The starting design is a nanobody that finds no convincing position on its target, a helix-turn-helix domain-containing protein. All structures and changes in binding described here come from computation, not experiment.

Target sequence: MNRSDARMIAEELHKFIRNDVRKAVTEMATVETEEYLNAKQAAVFLGWKLQTLYNRIHDIPHTKNGKSLIFTKSALRKFMERK

Starting nanobody: QVQLQESGGGLVQPGGSLRLSCTASESDYDMQTMGWYRQISGKERELVARIGFEDGVTDYSDSVKGRFTITRDNTKNTVYLQMNSLKRGDTAVYYCNAIVDKDYDAQFIWGQGTQVTVSS

Modelled complex:
């Protein structure tokens, strides 16, 4: 892993943690539990073919667990509402 | 584990052309997309071009449309980026990128980067 890859991973983790804290504060009055999805589940949630999700990954909110791409329902819901 | 090997890059005059290539190592993971991002000094890494391996669908950033062309070699895990009509603003480190997948464990893989410098 080079320094650029390590920085990229660290930046993605930081965004993930910060988003979780902000969401918890905003949603304290709700009974909604954050749900993490893999790529297949995210595609199903969006109503897309899996290849479409991969083709558009740069437009879709995502984060990483190690090298693996993960998604959250709340981020995907916001994405769908703003489009 | 998939590794990306980039080649190409270098110094070119404005209006010139360069061709980058990137080859993915063999693995149990299926290649889903390959493409290029770039990092202009002092800025975040941005998409340049990407191509889907199943459907051949391409996507380009607005700043390169009409000037850059991404192609793939259907018999290899290799993509090429033809960069024409290069401008000083295209100076950046260009990173090959791939999405690979096995059993819906999708991974975002990066190359080491290659410098492209457009200068007279």
């Amino acid at each position: 892993m080079n320094r650029s890859d390590a920085r990229m991973i660290a930046e993605e983790l930081h965004k993930f943690i910060r988003n979780d804290v902000r969401k918890a504060v905003t949603e304290m009055a709700t009974v909604e539990t954050e749900e993490y999805l893999n790529a297949k589940q995210a595609a199903v949630f969006l109503g897309w073919k899996l290849q479409t999700l991969y083709n558009r990954i740069h437009d879709i909110p995502h984060t990483k667990n190690g090298k693996s791409l993960i998604f959250t329902k709340s981020a995907l819901r916001k994405f769908m509402e703003r489009k | 584990q998939v590794q990306l090997q980039e080649s190409g890059g270098g110094l070119v005059q404005p209006g010139g052309s360069l061709r980058l290539s990137c080859t993915a190592s063999e693995s149990d993971y299926d290649m889903q997309t390959m493409g290029w991002y770039r990092q202009i000094s002092g800025k975040e890494r941005e998409l340049v071009a990407r191509i889907g391996f199943e459907d051949g669908v391409t996507d380009y950033s607005d700043s390169v449309k009409g000037r850059f062309t991404i192609t793939r070699d259907n018999t290899k895990n290799t993509v090429y980026l033809q960069m024409n009509s290069l401008k000083r603003g295209d100076t950046a480190v260009y990173y090959c990128n791939a999405i690979v997948d096995k059993d819906y464990d999708a991974q975002f893989i990066w190359g080491q980067g290659t410098q492209v410098t457009v200068s007279s």

Residues are numbered sequentially along each chain, not by an antibody scheme. Each variant is compared with the parent, the best design up to that point.

The first replacement is Q32K in CDR1, and predicted affinity increases. The nanobody now takes a defined pose, with its K32 lying against target Y54 and hydrogen bonding with target Q51 through a backbone group. Lysine's long aliphatic stem plausibly suits the aromatic ring on this target helix, although the glutamine has no reliable pose for comparison. This variant becomes the parent.

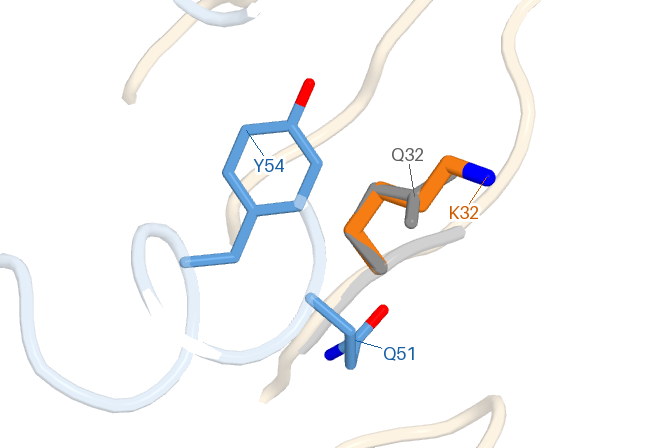
Q32K beside target Q51 and Y54, with the old side chain in gray, the new one in orange and target residues in blue. Throughout, dashed lines are the polar contacts of just the one model drawn; some don't hold up in repeat predictions, and the text doesn't count them.

A106W in CDR3 is predicted to impair binding. The parent's alanine nestles against target Y54 and L69, and its backbone hydrogen bonds to that of L69, a strand residue. With tryptophan the pose becomes uncertain, suggesting that an indole is too large where the backbones come so close. Alanine stays.

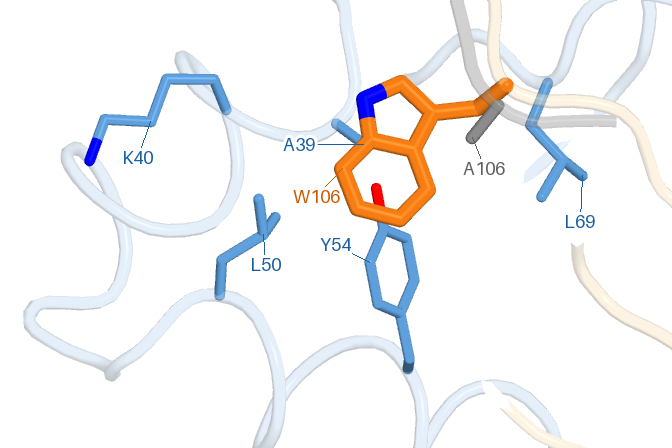
A106W laid onto the parent's pose, among target A39, K40, L50, Y54 and L69.

With F108M, also in CDR3, predicted affinity rises. Both phenylalanine and methionine rest on target I57 and L69, so the partners alone do not explain the gain. A flexible chain may fit this hydrophobic surface between helix and strand better than a rigid ring. M108 is carried forward.

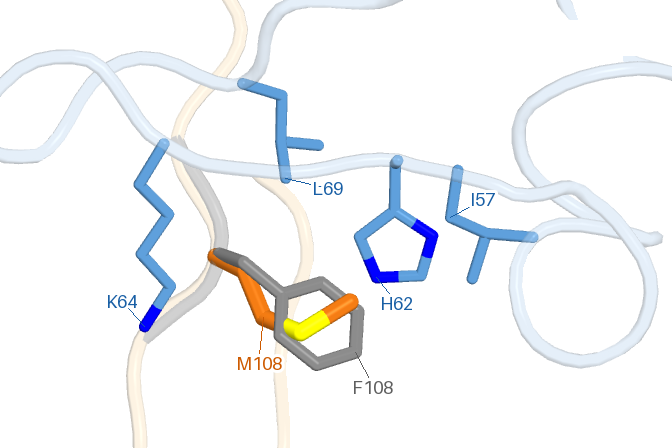
F108M with target I57, H62, K64 and L69.

D55I in CDR2 makes predicted affinity fall sharply. The aspartate hydrogen bonds to target N55, whereas the isoleucine side chain cannot and finds no lasting partner. Binder M108 gains contact with target K64 and a backbone hydrogen bond to target K67, but these apparently do not compensate. The replacement is dropped.

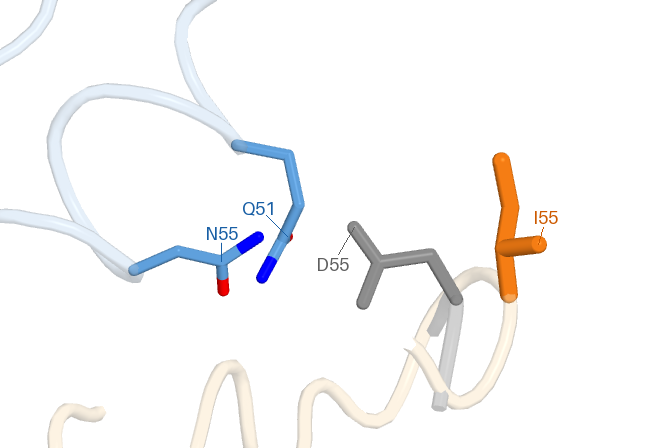
D55I near target Q51 and N55.

The D55S variant is predicted to bind far more weakly. Serine is polar, yet it too fails to hold target N55. Binder K32 also loses its bond to target Q51, and target H58 trades binder L47 and D59 for binder Y37 and M108. The aspartate's reach and carboxylate may therefore help set the nanobody's position along the helix, and D55 is retained.

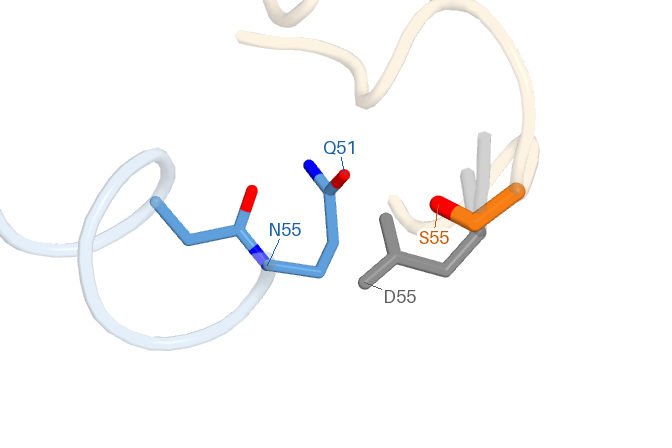
D55S near target Q51 and N55.

E54Y in CDR2 leaves predicted affinity about the same. Glutamate leans on target Q51, while tyrosine makes no consistent contact, so that packing appears to be worth little. The parent stands.

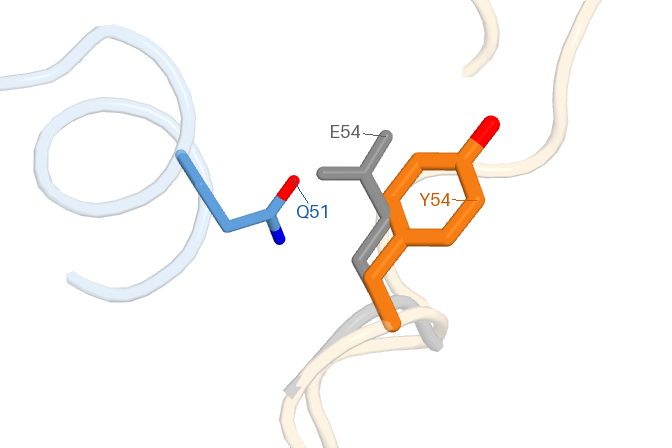
E54Y alongside target Q51.

Combining D55M with A106M decreases predicted affinity greatly. In the parent, D55 bonds to target N55 and A106 fits against target Y54 and L69, but the variant cannot be placed reliably. Earlier variants suggest that either position could be responsible, and neither methionine is kept.

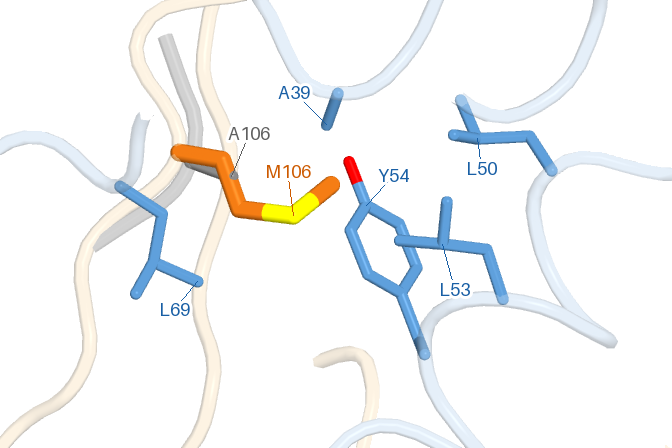
A106M laid onto the parent's pose, with target A39, L50, L53, Y54 and L69.

Predicted affinity falls with D101M in CDR3. The aspartate both touches and hydrogen bonds to target Y54, which methionine only grazes. Binder Y104 slips off target L50 and binder A106 loses its packing with target L69, although binder I99 gains L69 and binder M108 gains target K64 and K67. The cost could come from the missing bond or from this rearrangement of the loop. D101 stays.

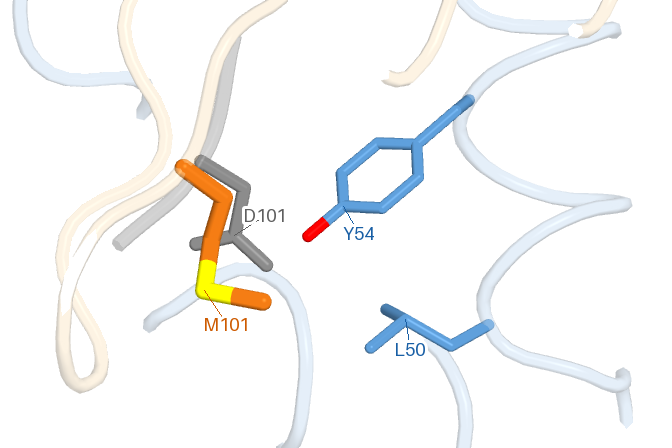
D101M with target L50 and Y54.

K32F in CDR1 together with F53Q in CDR2 is predicted to impair binding severely. The parent's K32 engages target Q51 and Y54, while its F53 only brushes Q51, and the variant has no dependable pose. Losing lysine is a plausible cause, since the pose first appeared with it, but F53Q is not tested alone. Both are discarded.

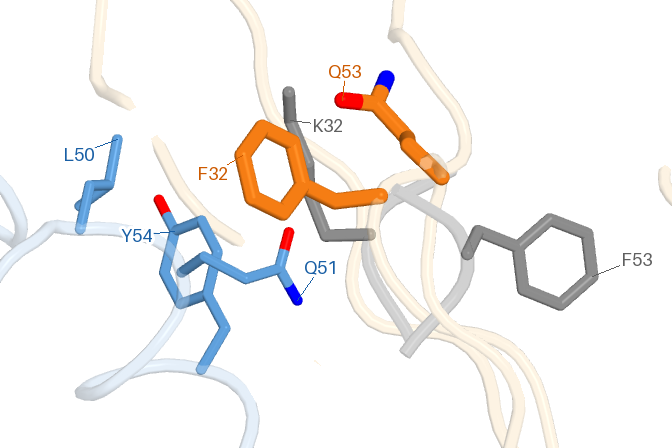
K32F and F53Q with target L50, Q51 and Y54.

Y104R in CDR3 has little effect on predicted affinity. Tyrosine lies against target K40 and L50, whereas arginine puts a positive charge beside that of K40. Binder D101 lets go of target Y54, binder I99 takes over from A106 in packing against target L69, and binder M108 gains a backbone bond to target K67. These gains and losses may cancel. The parent is unchanged.

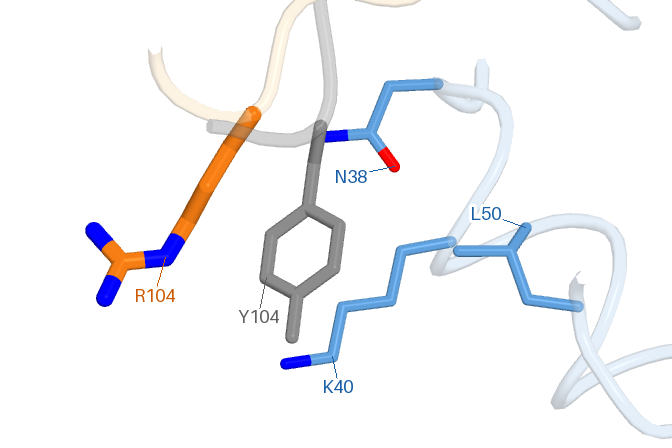
Y104R near target N38, K40 and L50.

The variant carrying E54S and Y104D is predicted to bind more tightly. Binder D104 exchanges the tyrosine's packing for a salt bridge with target K40, while binder S54 keeps only a trace of the contact with target Q51. CDR3 shifts as it does with arginine, including the release of target Y54 by D101, so that bond appears dispensable. Binder I109 also reaches target K67. The contrast with arginine makes charge complementarity an attractive explanation, but neither replacement is isolated. Both enter the parent.

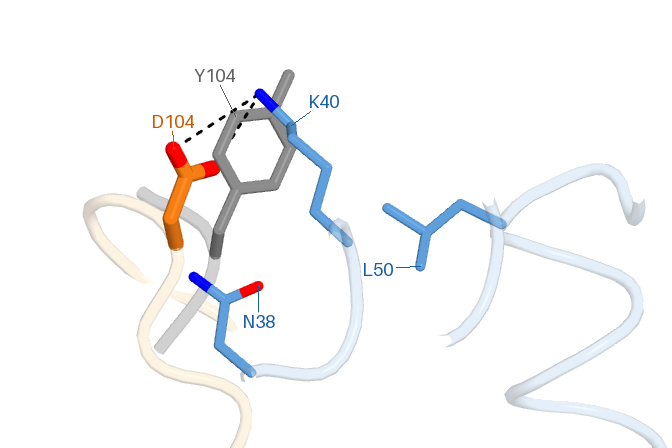
Y104D near target N38, K40 and L50.

With Q107Y in CDR3, predicted affinity decreases. Glutamine rests on target K67, and tyrosine extends that contact to target S68. However, binder D105 loses its hydrogen bond to S68, even as binder D101 regains its bond to target Y54. The ring may displace a useful polar contact on the strand. Q107 remains.

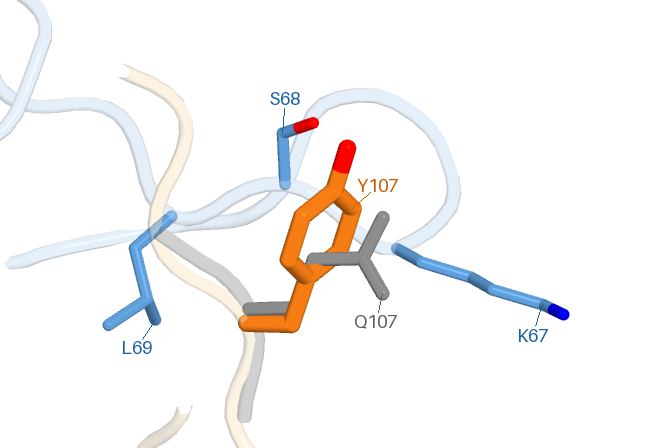
Q107Y beside target K67, S68 and L69.

R50H and G52L, both in CDR2, are together predicted to impair binding. Arginine lies against target N55, and histidine adds hydrogen bonds to that residue's side chain and backbone. Leucine also presses on N55, where glycine only skims it and target Q51. Meanwhile, binder K32, D55 and D59 lose their hydrogen bonds to target Q51, N55 and H58, respectively. Crowding N55 seems to cost more along the helix than it gains locally, and the pair is set aside.

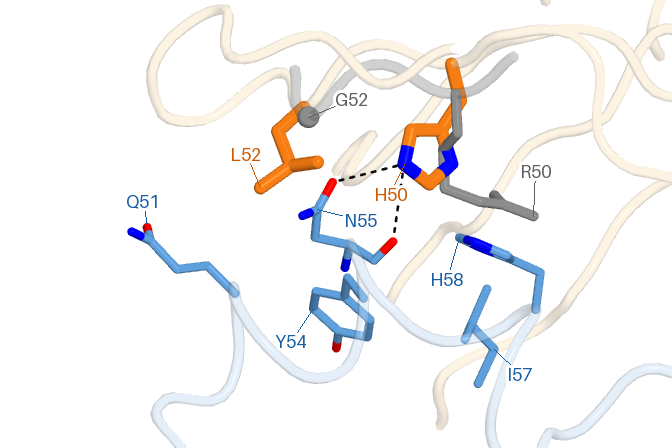
R50H and G52L with target Q51, Y54, N55, I57 and H58.

Predicted affinity holds steady with D105N in CDR3. The amide hydrogen bonds to target S68 as the carboxylate does, suggesting that this contact needs no charge. The parent keeps D105.

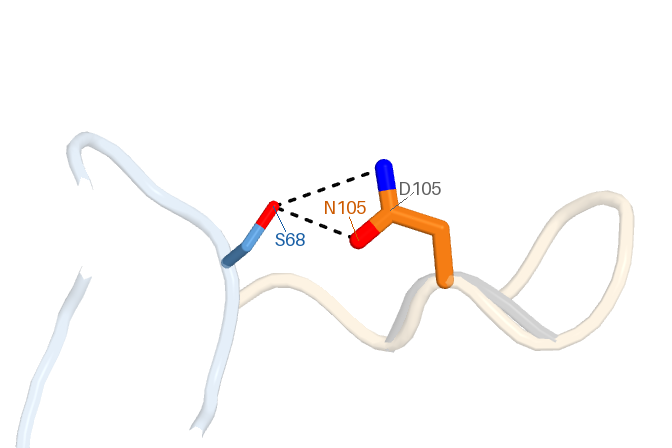
D105N beside target S68.

S54K in CDR2 makes no appreciable difference to predicted binding. Serine hardly reaches target Q51, and lysine finds no stable partner, as might be expected at the rim of an interface. Serine stays.

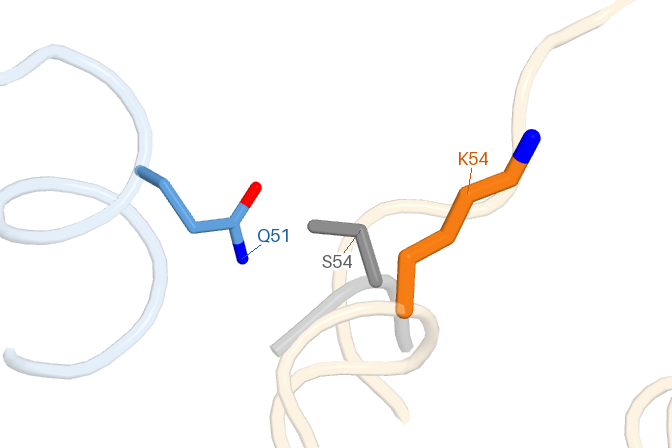
S54K alongside target Q51.

When S54H is paired with V57L in CDR2, predicted affinity falls. Histidine loses serine's faint contact with target Q51, and leucine, like valine, only grazes target N55. Binder D59 loses its packing with target H58, but also moves away from the like charge of target D59. These contacts do not clearly explain the decline, and neither replacement is adopted.

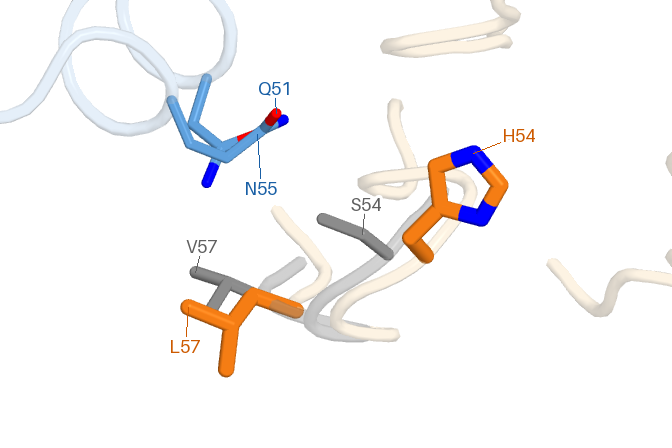
S54H and V57L with target Q51 and N55.

I99E with A106M, both in CDR3, brings a large decrease in predicted affinity. The parent's I99 sits on target Y54, I57 and L69, while its A106 touches Y54 and pairs with the L69 backbone. The variant has no well-defined pose. Burying a carboxylate on a hydrophobic patch and enlarging the alanine could each do harm, and their effects cannot be separated here. The parent is retained.

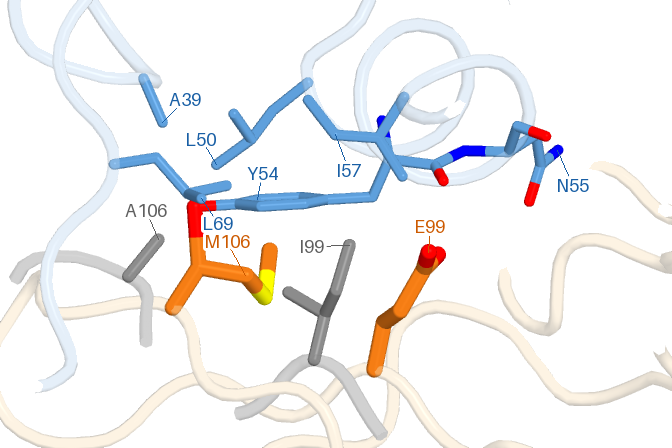
I99E and A106M laid onto the parent's pose, among target A39, L50, Y54, N55, I57 and L69.

D104E in CDR3 leaves predicted affinity essentially unchanged. Glutamate preserves the salt bridge to target K40 and adds some packing against it, so either length of acid seems to serve. D104 is kept.

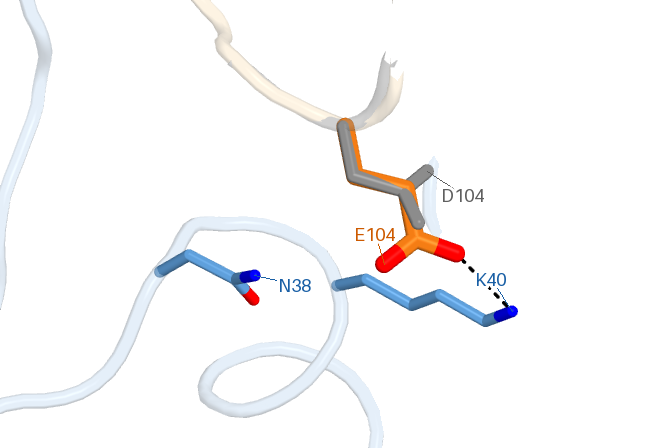
D104E near target N38 and K40.

The best design overall carries Q32K, E54S, Y104D and F108M. It has a confidently modelled interface and is predicted to bind far more tightly than the starting nanobody.

Final nanobody: QVQLQESGGGLVQPGGSLRLSCTASESDYDMKTMGWYRQISGKERELVARIGFSDGVTDYSDSVKGRFTITRDNTKNTVYLQMNSLKRGDTAVYYCNAIVDKDDDAQMIWGQGTQVTVSS

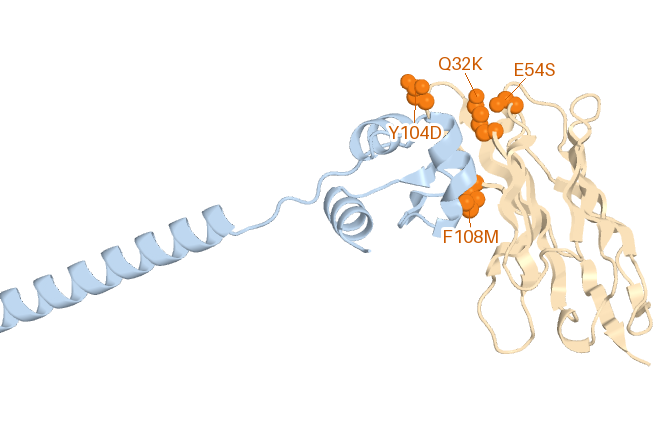
The whole final complex, with the target in pale blue, the binder in pale orange and side chains that differ from the start as orange spheres.

The predictions favor a binder whose CDR3 runs along the target's strand and covers the adjoining hydrophobic patch. Binder A106 and M108 make backbone hydrogen bonds with target L69 and K67, respectively, and together with binder I99 they cover target Y54, I57 and L69. The preferred side chains appear to be small at 106, flexible and nonpolar at 108, and probably hydrophobic at 99. Around this core, either acid at binder 104 pairs with target K40, aspartate or asparagine at 105 bonds to target S68, and binder Q107 and I109 lie against target K67.

Along the target's helix, the predictions favor lysine at binder 32, contacting target Q51 and Y54, and aspartate at binder 55, bonded to target N55. Binder T33 and R50 add packing on target Y54 and N55, while binder L47 and D59 meet target H58. Binder position 54 tolerates varied side chains. The changes to avoid are bulk at 106, loss of D55, methionine at 101 and tyrosine at 107. Variants with paired replacements also caution against giving up K32, placing a charge at 99, or crowding target N55 at the expense of existing hydrogen bonds.